Side-chain variants of a minibinder against a putative pterin-4-alpha-carbinolamine dehydratase

The starting design is a 75-residue minibinder that lays one strand along a strand of its target, a putative bacterial pterin-4-alpha-carbinolamine dehydratase, and rests its third and fourth helices on the neighbouring helical surface. All structures and outcomes here are computed rather than measured.

Target: MTARLAEKTCTPCRGGIPPLTREEAEALLAQAPEWGLMDDAHRIERTFRFRNFVESLAFVQKVGELAESEGHHPDISFGWGYATVSLRTKKIKGLHENDFIMAAKIDPLAPARTGS

Starting design: SEENEAEIKKLHFTIRFPWADAEADAEDEEAASAAGRRRLMRKLRAIFRELKRRARDVYRKYGGPPSRLAWLESQ

Modelled complex:
Amino acid sequence: MTARLAEKTCTPCRGGIPPLTREEAEALLAQAPEWGLMDDAHRIERTFRFRNFVESLAFVQKVGELAESEGHHPDISFGWGYATVSLRTKKIKGLHENDFIMAAKIDPLAPARTGS
Amino acid sequence: SEENEAEIKKLHFTIRFPWADAEADAEDEEAASAAGRRRLMRKLRAIFRELKRRARDVYRKYGGPPSRLAWLESQ
């Protein structure tokens, strides 16, 4: 049974190892199921939705603070009503467990969804 | 106006955290130390300060909602 990702801490990746295989990435993705597996299993991405720009910015600030505390940083595109967070590990040009640790910790930073 | 609201809704930003590109420079444990993290935190704060300034300018120009402008100004 895979340990809970949200309880782990990111570790520095020095490179020189292969990225996770698709199978390994899919197993970890089970703990962050709203994230999509992209670029032939080399990246994960999720778009978060909000009512306006201020809510998006507040969320992105929380993600930035988390990323700094963990030492592992996503790319973020955001604007009115949305934030798209993209995770990969540049040193290995693919996915690392850190990417999934971040995804699991980012998910609860979004406000609870309310009825549409 | 609805034209002004549409201009505010065009606000869009992309952040590529520059320290991700500097991870090679922080490969050593000392470079990833407290001093290295403080340097990266300053860069993060500068990025968000500029983004907030740009957002405030757009909200002021196009008459964005007072509560949202007040939030941006408090940051």

Binder Phe13 and Ile15 make backbone hydrogen bonds with target Phe78 and Ile76, while the binder's helices cover the target from Asn52 to Glu68. This is the initial working design, the one each variant is made from and compared with until something outranks it.

1. L11S and W19L change the binder's loop residue Leu11, which leans on target Phe53, and Trp19, which hydrogen-bonds to target His73. The design ranks far lower and has no reliable pose. Serine probably covers Phe53 poorly, and leucine's side chain cannot hydrogen-bond, so either could be responsible.

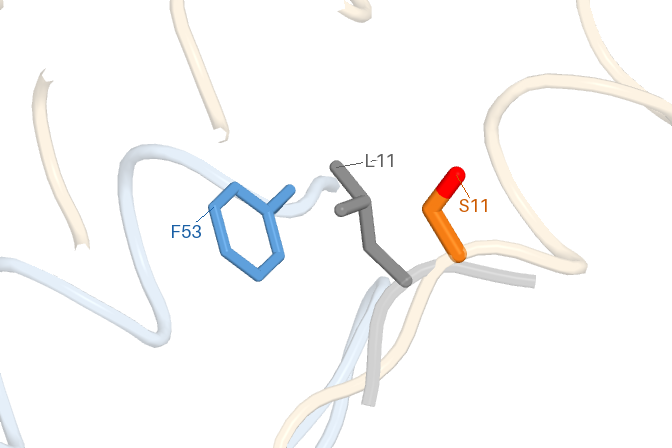
L11S beside target Phe53, with the old side chain in gray, the new one in orange and target residues in blue. In every panel, a dashed line is a polar contact in that particular model; a bond that most other predictions lack is treated as absent in the text.

2. F13V, paired with W19L, alters the binder strand where Phe13 lies against target Phe53 and Phe78. This is predicted to diminish binding sharply. The binder's placement becomes uncertain, perhaps because valine is too short to span both rings.

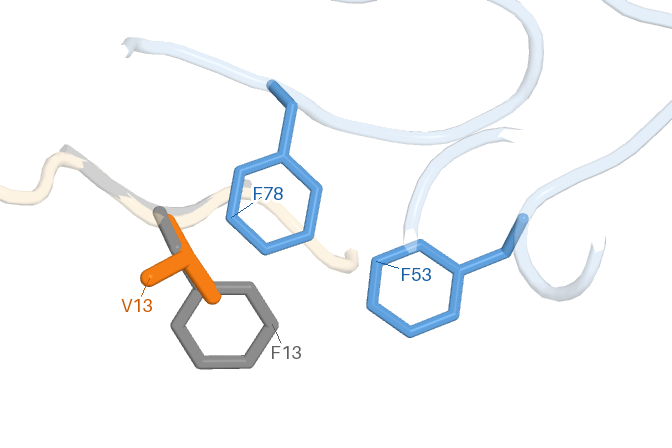
F13V with target Phe53 and Phe78.

3. K9Y and F13L replace Lys9, which rests on target Trp80 from the binder's first helix, and the same strand phenylalanine. The design ranks far lower, with no dependable contacts to inspect. Trp19 is intact here, so suspicion falls on the missing Phe13 ring, although K9Y may contribute.

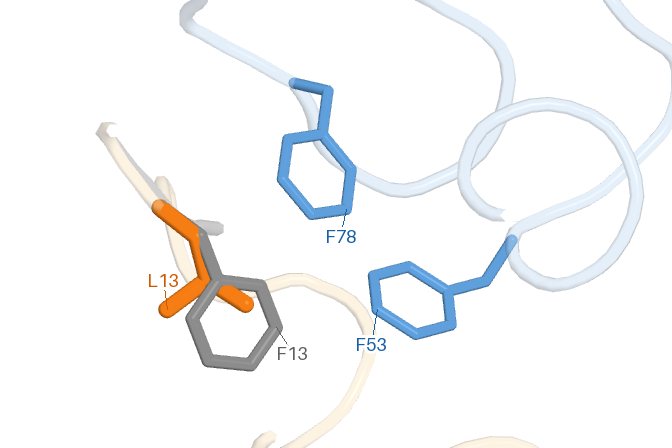
F13L next to target Phe53 and Phe78.

4. F13L and W19A remove the binder rings that meet target Phe53, Phe78 and His73. Affinity is expected to be greatly reduced, and no clear pose emerges. Aliphatic side chains may be poor substitutes here, but neither mutation is isolated.

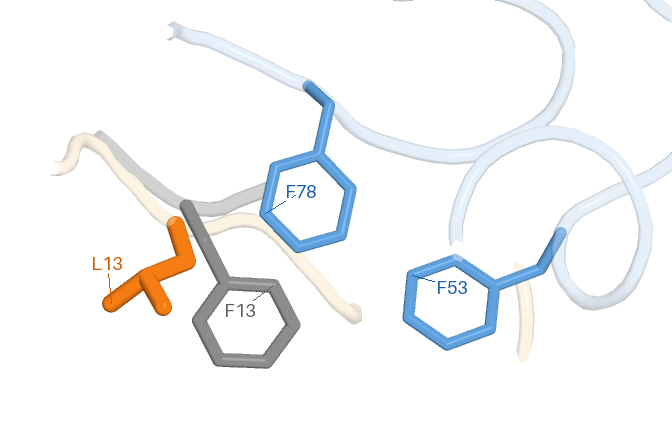
F13L shown against target Phe53 and Phe78.

5. F48W enlarges binder Phe48, seated on target Leu57, Val60 and Gln61, while R68W replaces binder Arg68, over target Asn52 and Val54. The pair ranks lower. The complex is not predicted with confidence; possibly the bulky indoles keep the helices from settling.

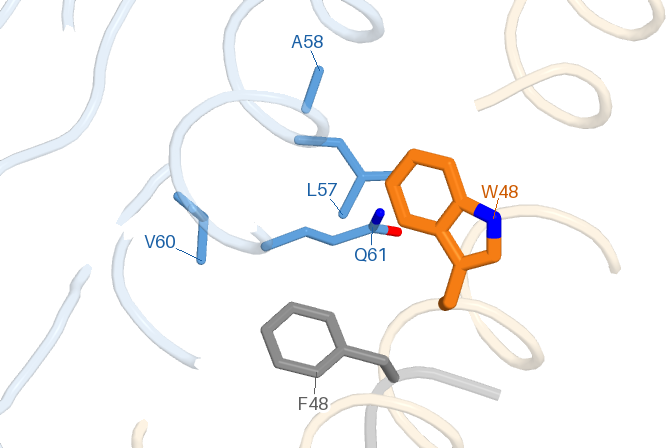
F48W laid onto the working design's pose, with target Leu57, Ala58, Val60 and Gln61.

6. R37L and L72V change binder Arg37, which grazes target Glu68, and binder Leu72, which touches target Val54. They are predicted to diminish binding greatly. Without a trustworthy pose, lost charge attraction and shorter hydrophobic reach are only plausible guesses.

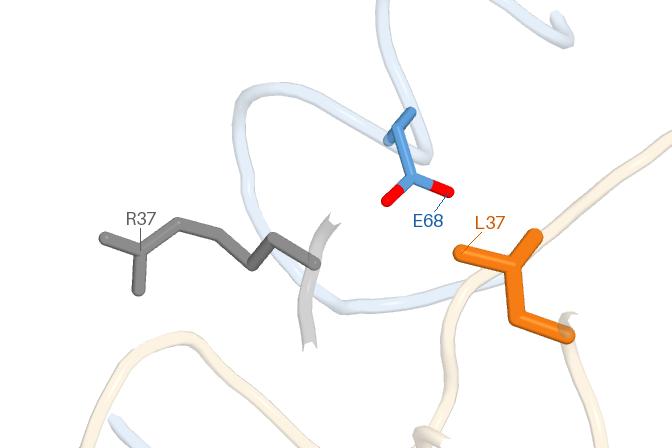
R37L overlaid on the working design's pose, near target Glu68.

7. I8W and W71S act at opposite ends of the binder chain, where Ile8 meets target Trp80 and Trp71 covers target Val54, Leu57 and Ala58. The design ranks lower and cannot be placed reliably. Serine likely leaves that hydrophobic patch bare, though the new tryptophan could also crowd its site.

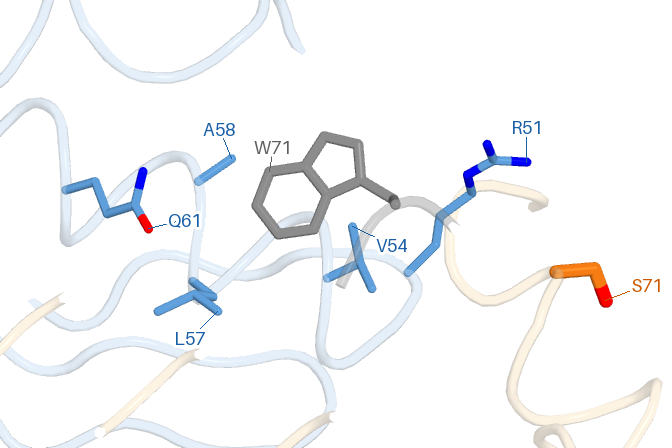
W71S laid onto the working design's pose, with target Val54, Leu57 and Ala58.

8. L11V and R37M revisit the binder residues beside target Phe53 and Glu68, respectively. Expected affinity is much reduced, and the docking is again uncertain. Valine may fall short of the ring, and methionine gives up a positive charge near an acid. The start remains the working design.

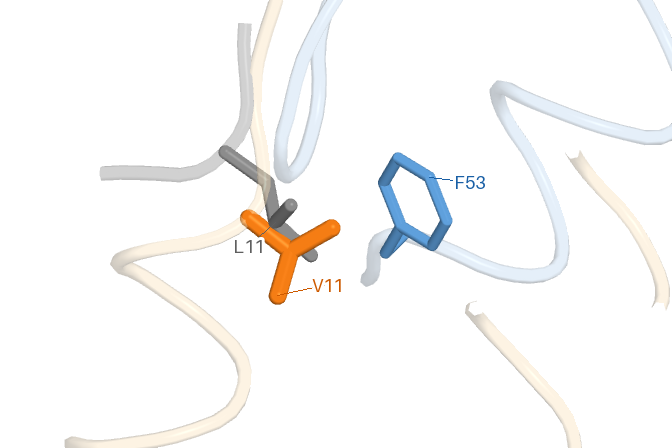
L11V alongside target Phe53.

9. L40R alone replaces a leucine in the binder's third helix that only brushes target Glu68. The design ranks higher and becomes the working design. Arg40 lies against that glutamate and forms a salt bridge with it, so reach and complementary charge probably explain the gain.

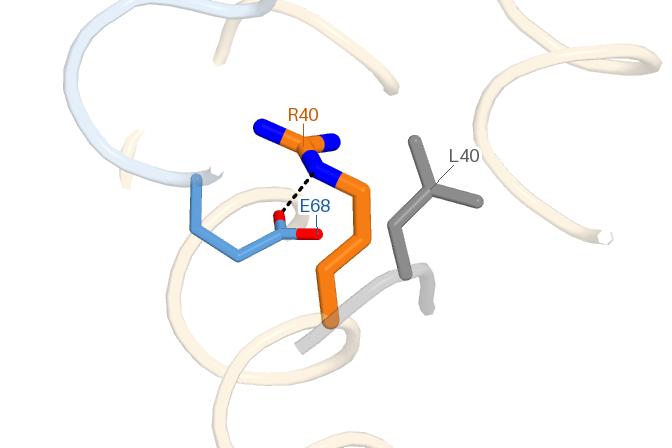
L40R with target Glu68.

10. A20S and A24K change the binder's second helix, where Ala20 contacts target His73 and Ala24 skims target Lys91. The rank is about the same, and neither is kept. Ser20 adds a hydrogen bond to His73 and Lys24 finds no lasting partner, while binder Phe17 and Trp19 lose packing against target Gly64 and Glu68. Gains and losses may cancel.

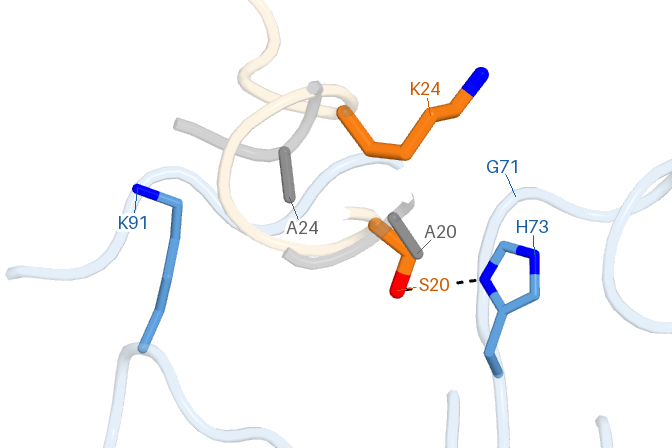
A20S and A24K with target Gly71, His73 and Lys91.

11. D21L and F48E replace binder Asp21, salt-bridged to target Lys90, and binder Phe48, on target Leu57, Val60 and Gln61. Together they are predicted to diminish binding severely, leaving no credible pose. Leucine cannot keep the salt bridge, and burying glutamate on a largely nonpolar patch is probably costly.

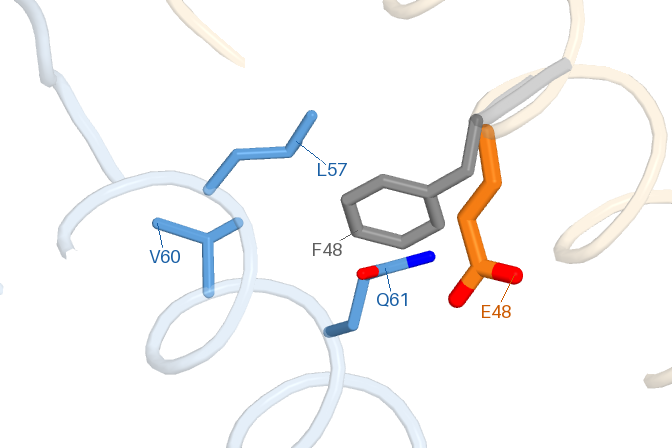
F48E facing target Leu57, Val60 and Gln61.

12. I15K changes only binder Ile15, whose backbone pairs with target Ile76 and whose side chain meets target Phe78. This design ranks far lower. No firm placement is found, likely because a charge in this hydrophobic spot disrupts the strand pairing.

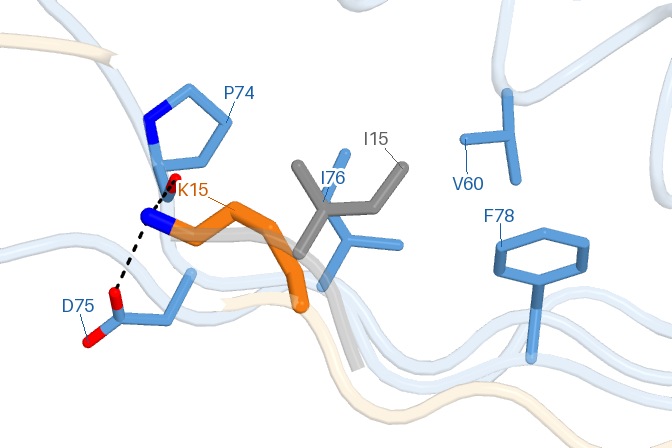
I15K among target Val60, Asp75, Ile76 and Phe78.

13. A20L enlarges the binder residue on target His73, and L44V shortens the one over target Gly64 and Glu65. The pair is expected to enhance affinity, and both join the working design. Leu20 still touches His73, Val44 meets target Glu68, and binder Arg45 gains a salt bridge to target Glu65, although binder Trp19 loses its packing against Glu68. The smaller valine may let the helix settle differently, but the credit cannot be divided.

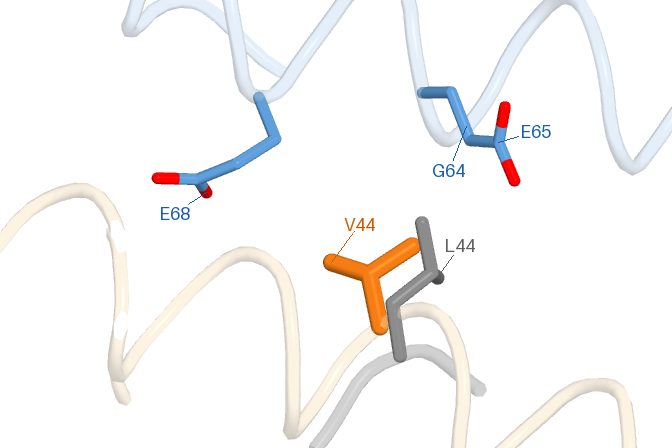
L44V with target Gly64, Glu65 and Glu68.

14. K9I and M41K replace binder Lys9, on target Trp80, and binder Met41, against target Glu65 and Glu68. The result ranks far lower, without a reliable pose. Lysine beside two glutamates looks attractive on paper, so methionine's packing may matter more than charge, or K9I may do the damage.

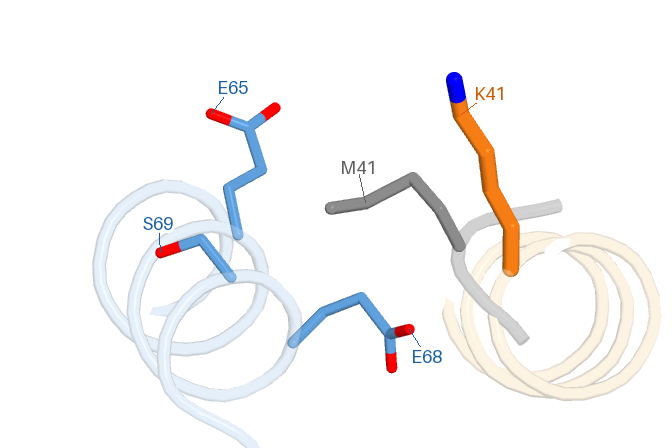
M41K near target Glu65, Glu68 and Ser69.

15. I8Q and H12R alter binder Ile8, against target Trp80, and binder His12, hydrogen-bonded to target Tyr82. Predicted binding is greatly diminished. Gln8 now hardly reaches Trp80, and Arg12 only skims target Phe78, Gly79 and Tyr82. Losing both packing and a hydrogen bond probably loosens this end of the interface.

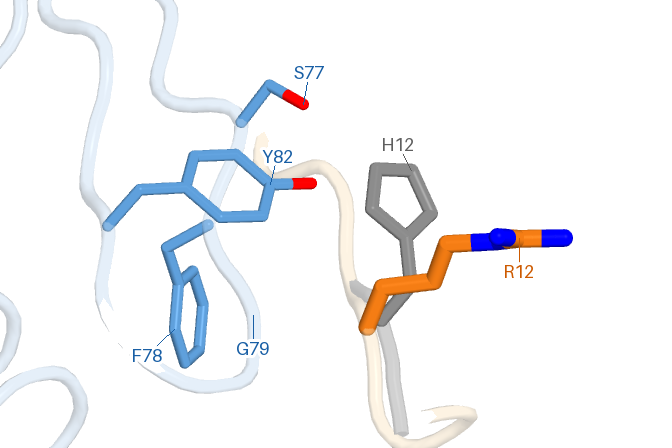
H12R with target Ser77, Phe78, Gly79 and Tyr82.

16. L51I and W71Y change binder Leu51, on target Phe78, and binder Trp71, now over target Val54 and Ala58. They are predicted to boost binding and are carried forward. Both new residues keep those contacts and also reach target Leu57, suggesting a better hydrophobic fit from one or both.

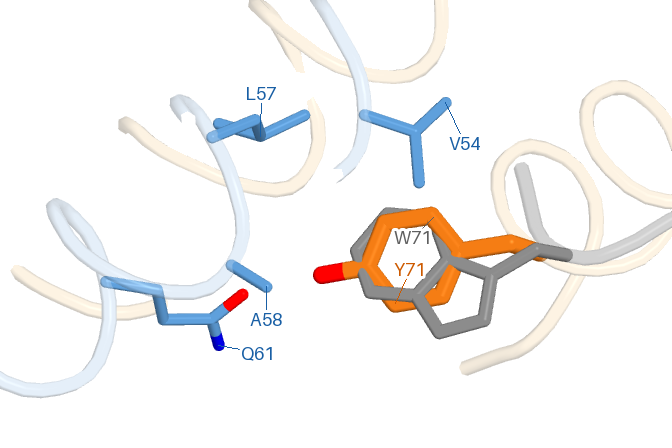
W71Y with target Val54, Leu57, Ala58 and Gln61.

17. L20A restores the binder's alanine at target His73, and R68E reverses the charge of binder Arg68, which touches target Val54. Ranking higher, this becomes the working design. Ala20 keeps its contact and binder Glu68 meets target Asn52 and Val54, while binder Ile8 and Ile51 lose contact with target Trp80 and Leu57. These shifts do not clearly explain the gain.

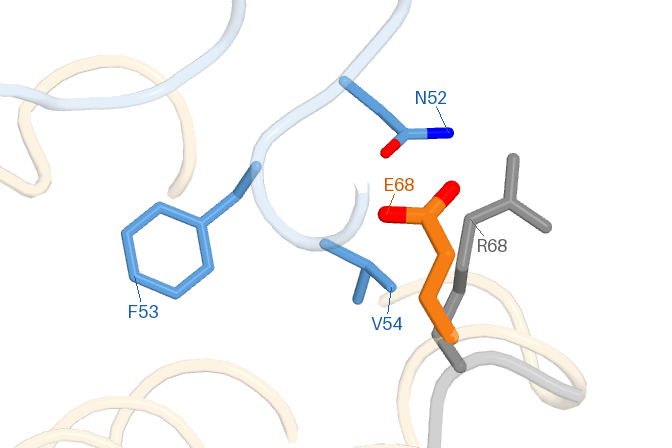
R68E beside target Asn52, Phe53 and Val54.

18. H12D and E68M replace binder His12, the partner of target Tyr82, and binder Glu68, on target Asn52 and Val54. The mutations are expected to reduce affinity and are dropped. Both new residues keep those contacts and binder Ile8 regains target Trp80, but binder Leu72 leaves Val54. That loss may contribute, though the contacts give no firm explanation.

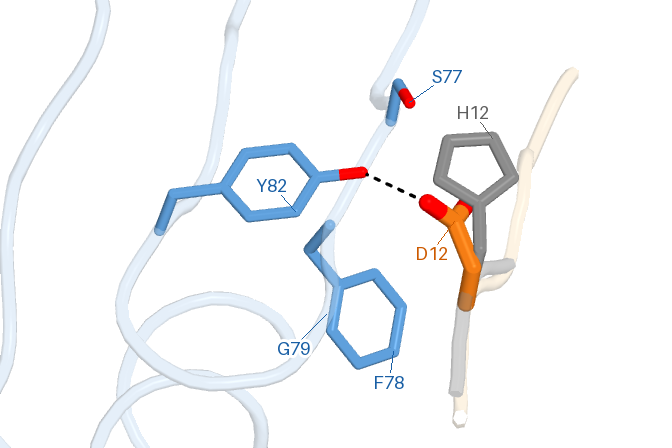
H12D with target Ser77, Phe78, Gly79 and Tyr82.

The best overall is design 17, which carries L40R, L44V, L51I, R68E and W71Y. It ranks far higher than the start, and its interface is predicted with confidence.

Final design: SEENEAEIKKLHFTIRFPWADAEADAEDEEAASAAGRRRRMRKVRAIFREIKRRARDVYRKYGGPPSELAYLESQ

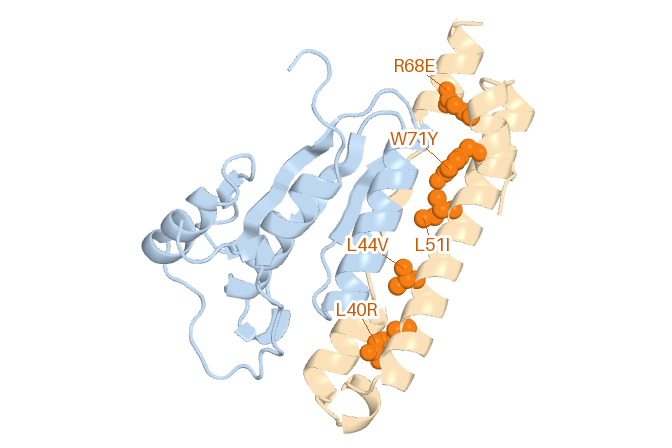
The final complex, with the target in pale blue, the binder in pale orange and side chains that differ from the start as orange spheres.

The predictions favor a binder strand paired with target Ile76 and Phe78, with a hydrophobic side chain at binder position 15 and probably an aromatic one at 13. Beside these, the best design keeps Leu11 on target Phe53 and His12 bonded to target Tyr82. The target's nonpolar surface around Val54, Leu57, Val60 and Phe78 appears to suit binder Phe48, Ile51, Tyr71 and Leu72, with fit seemingly counting for more than bulk.

At target Glu65 and Glu68, the predictions favor binder arginines at 40 and 45 around a nonpolar Met41 and a compact Val44, while binder Asp21 answers target Lys90. The clearest lessons, from single mutations, are to put arginine at binder position 40 and keep lysine out of 15. Paired mutations suggest, less firmly, that you should avoid shrinking binder Leu11, Phe13 or Trp19, removing the charge at 37, placing one at 12, 41 or 48, or giving up the ring at 71.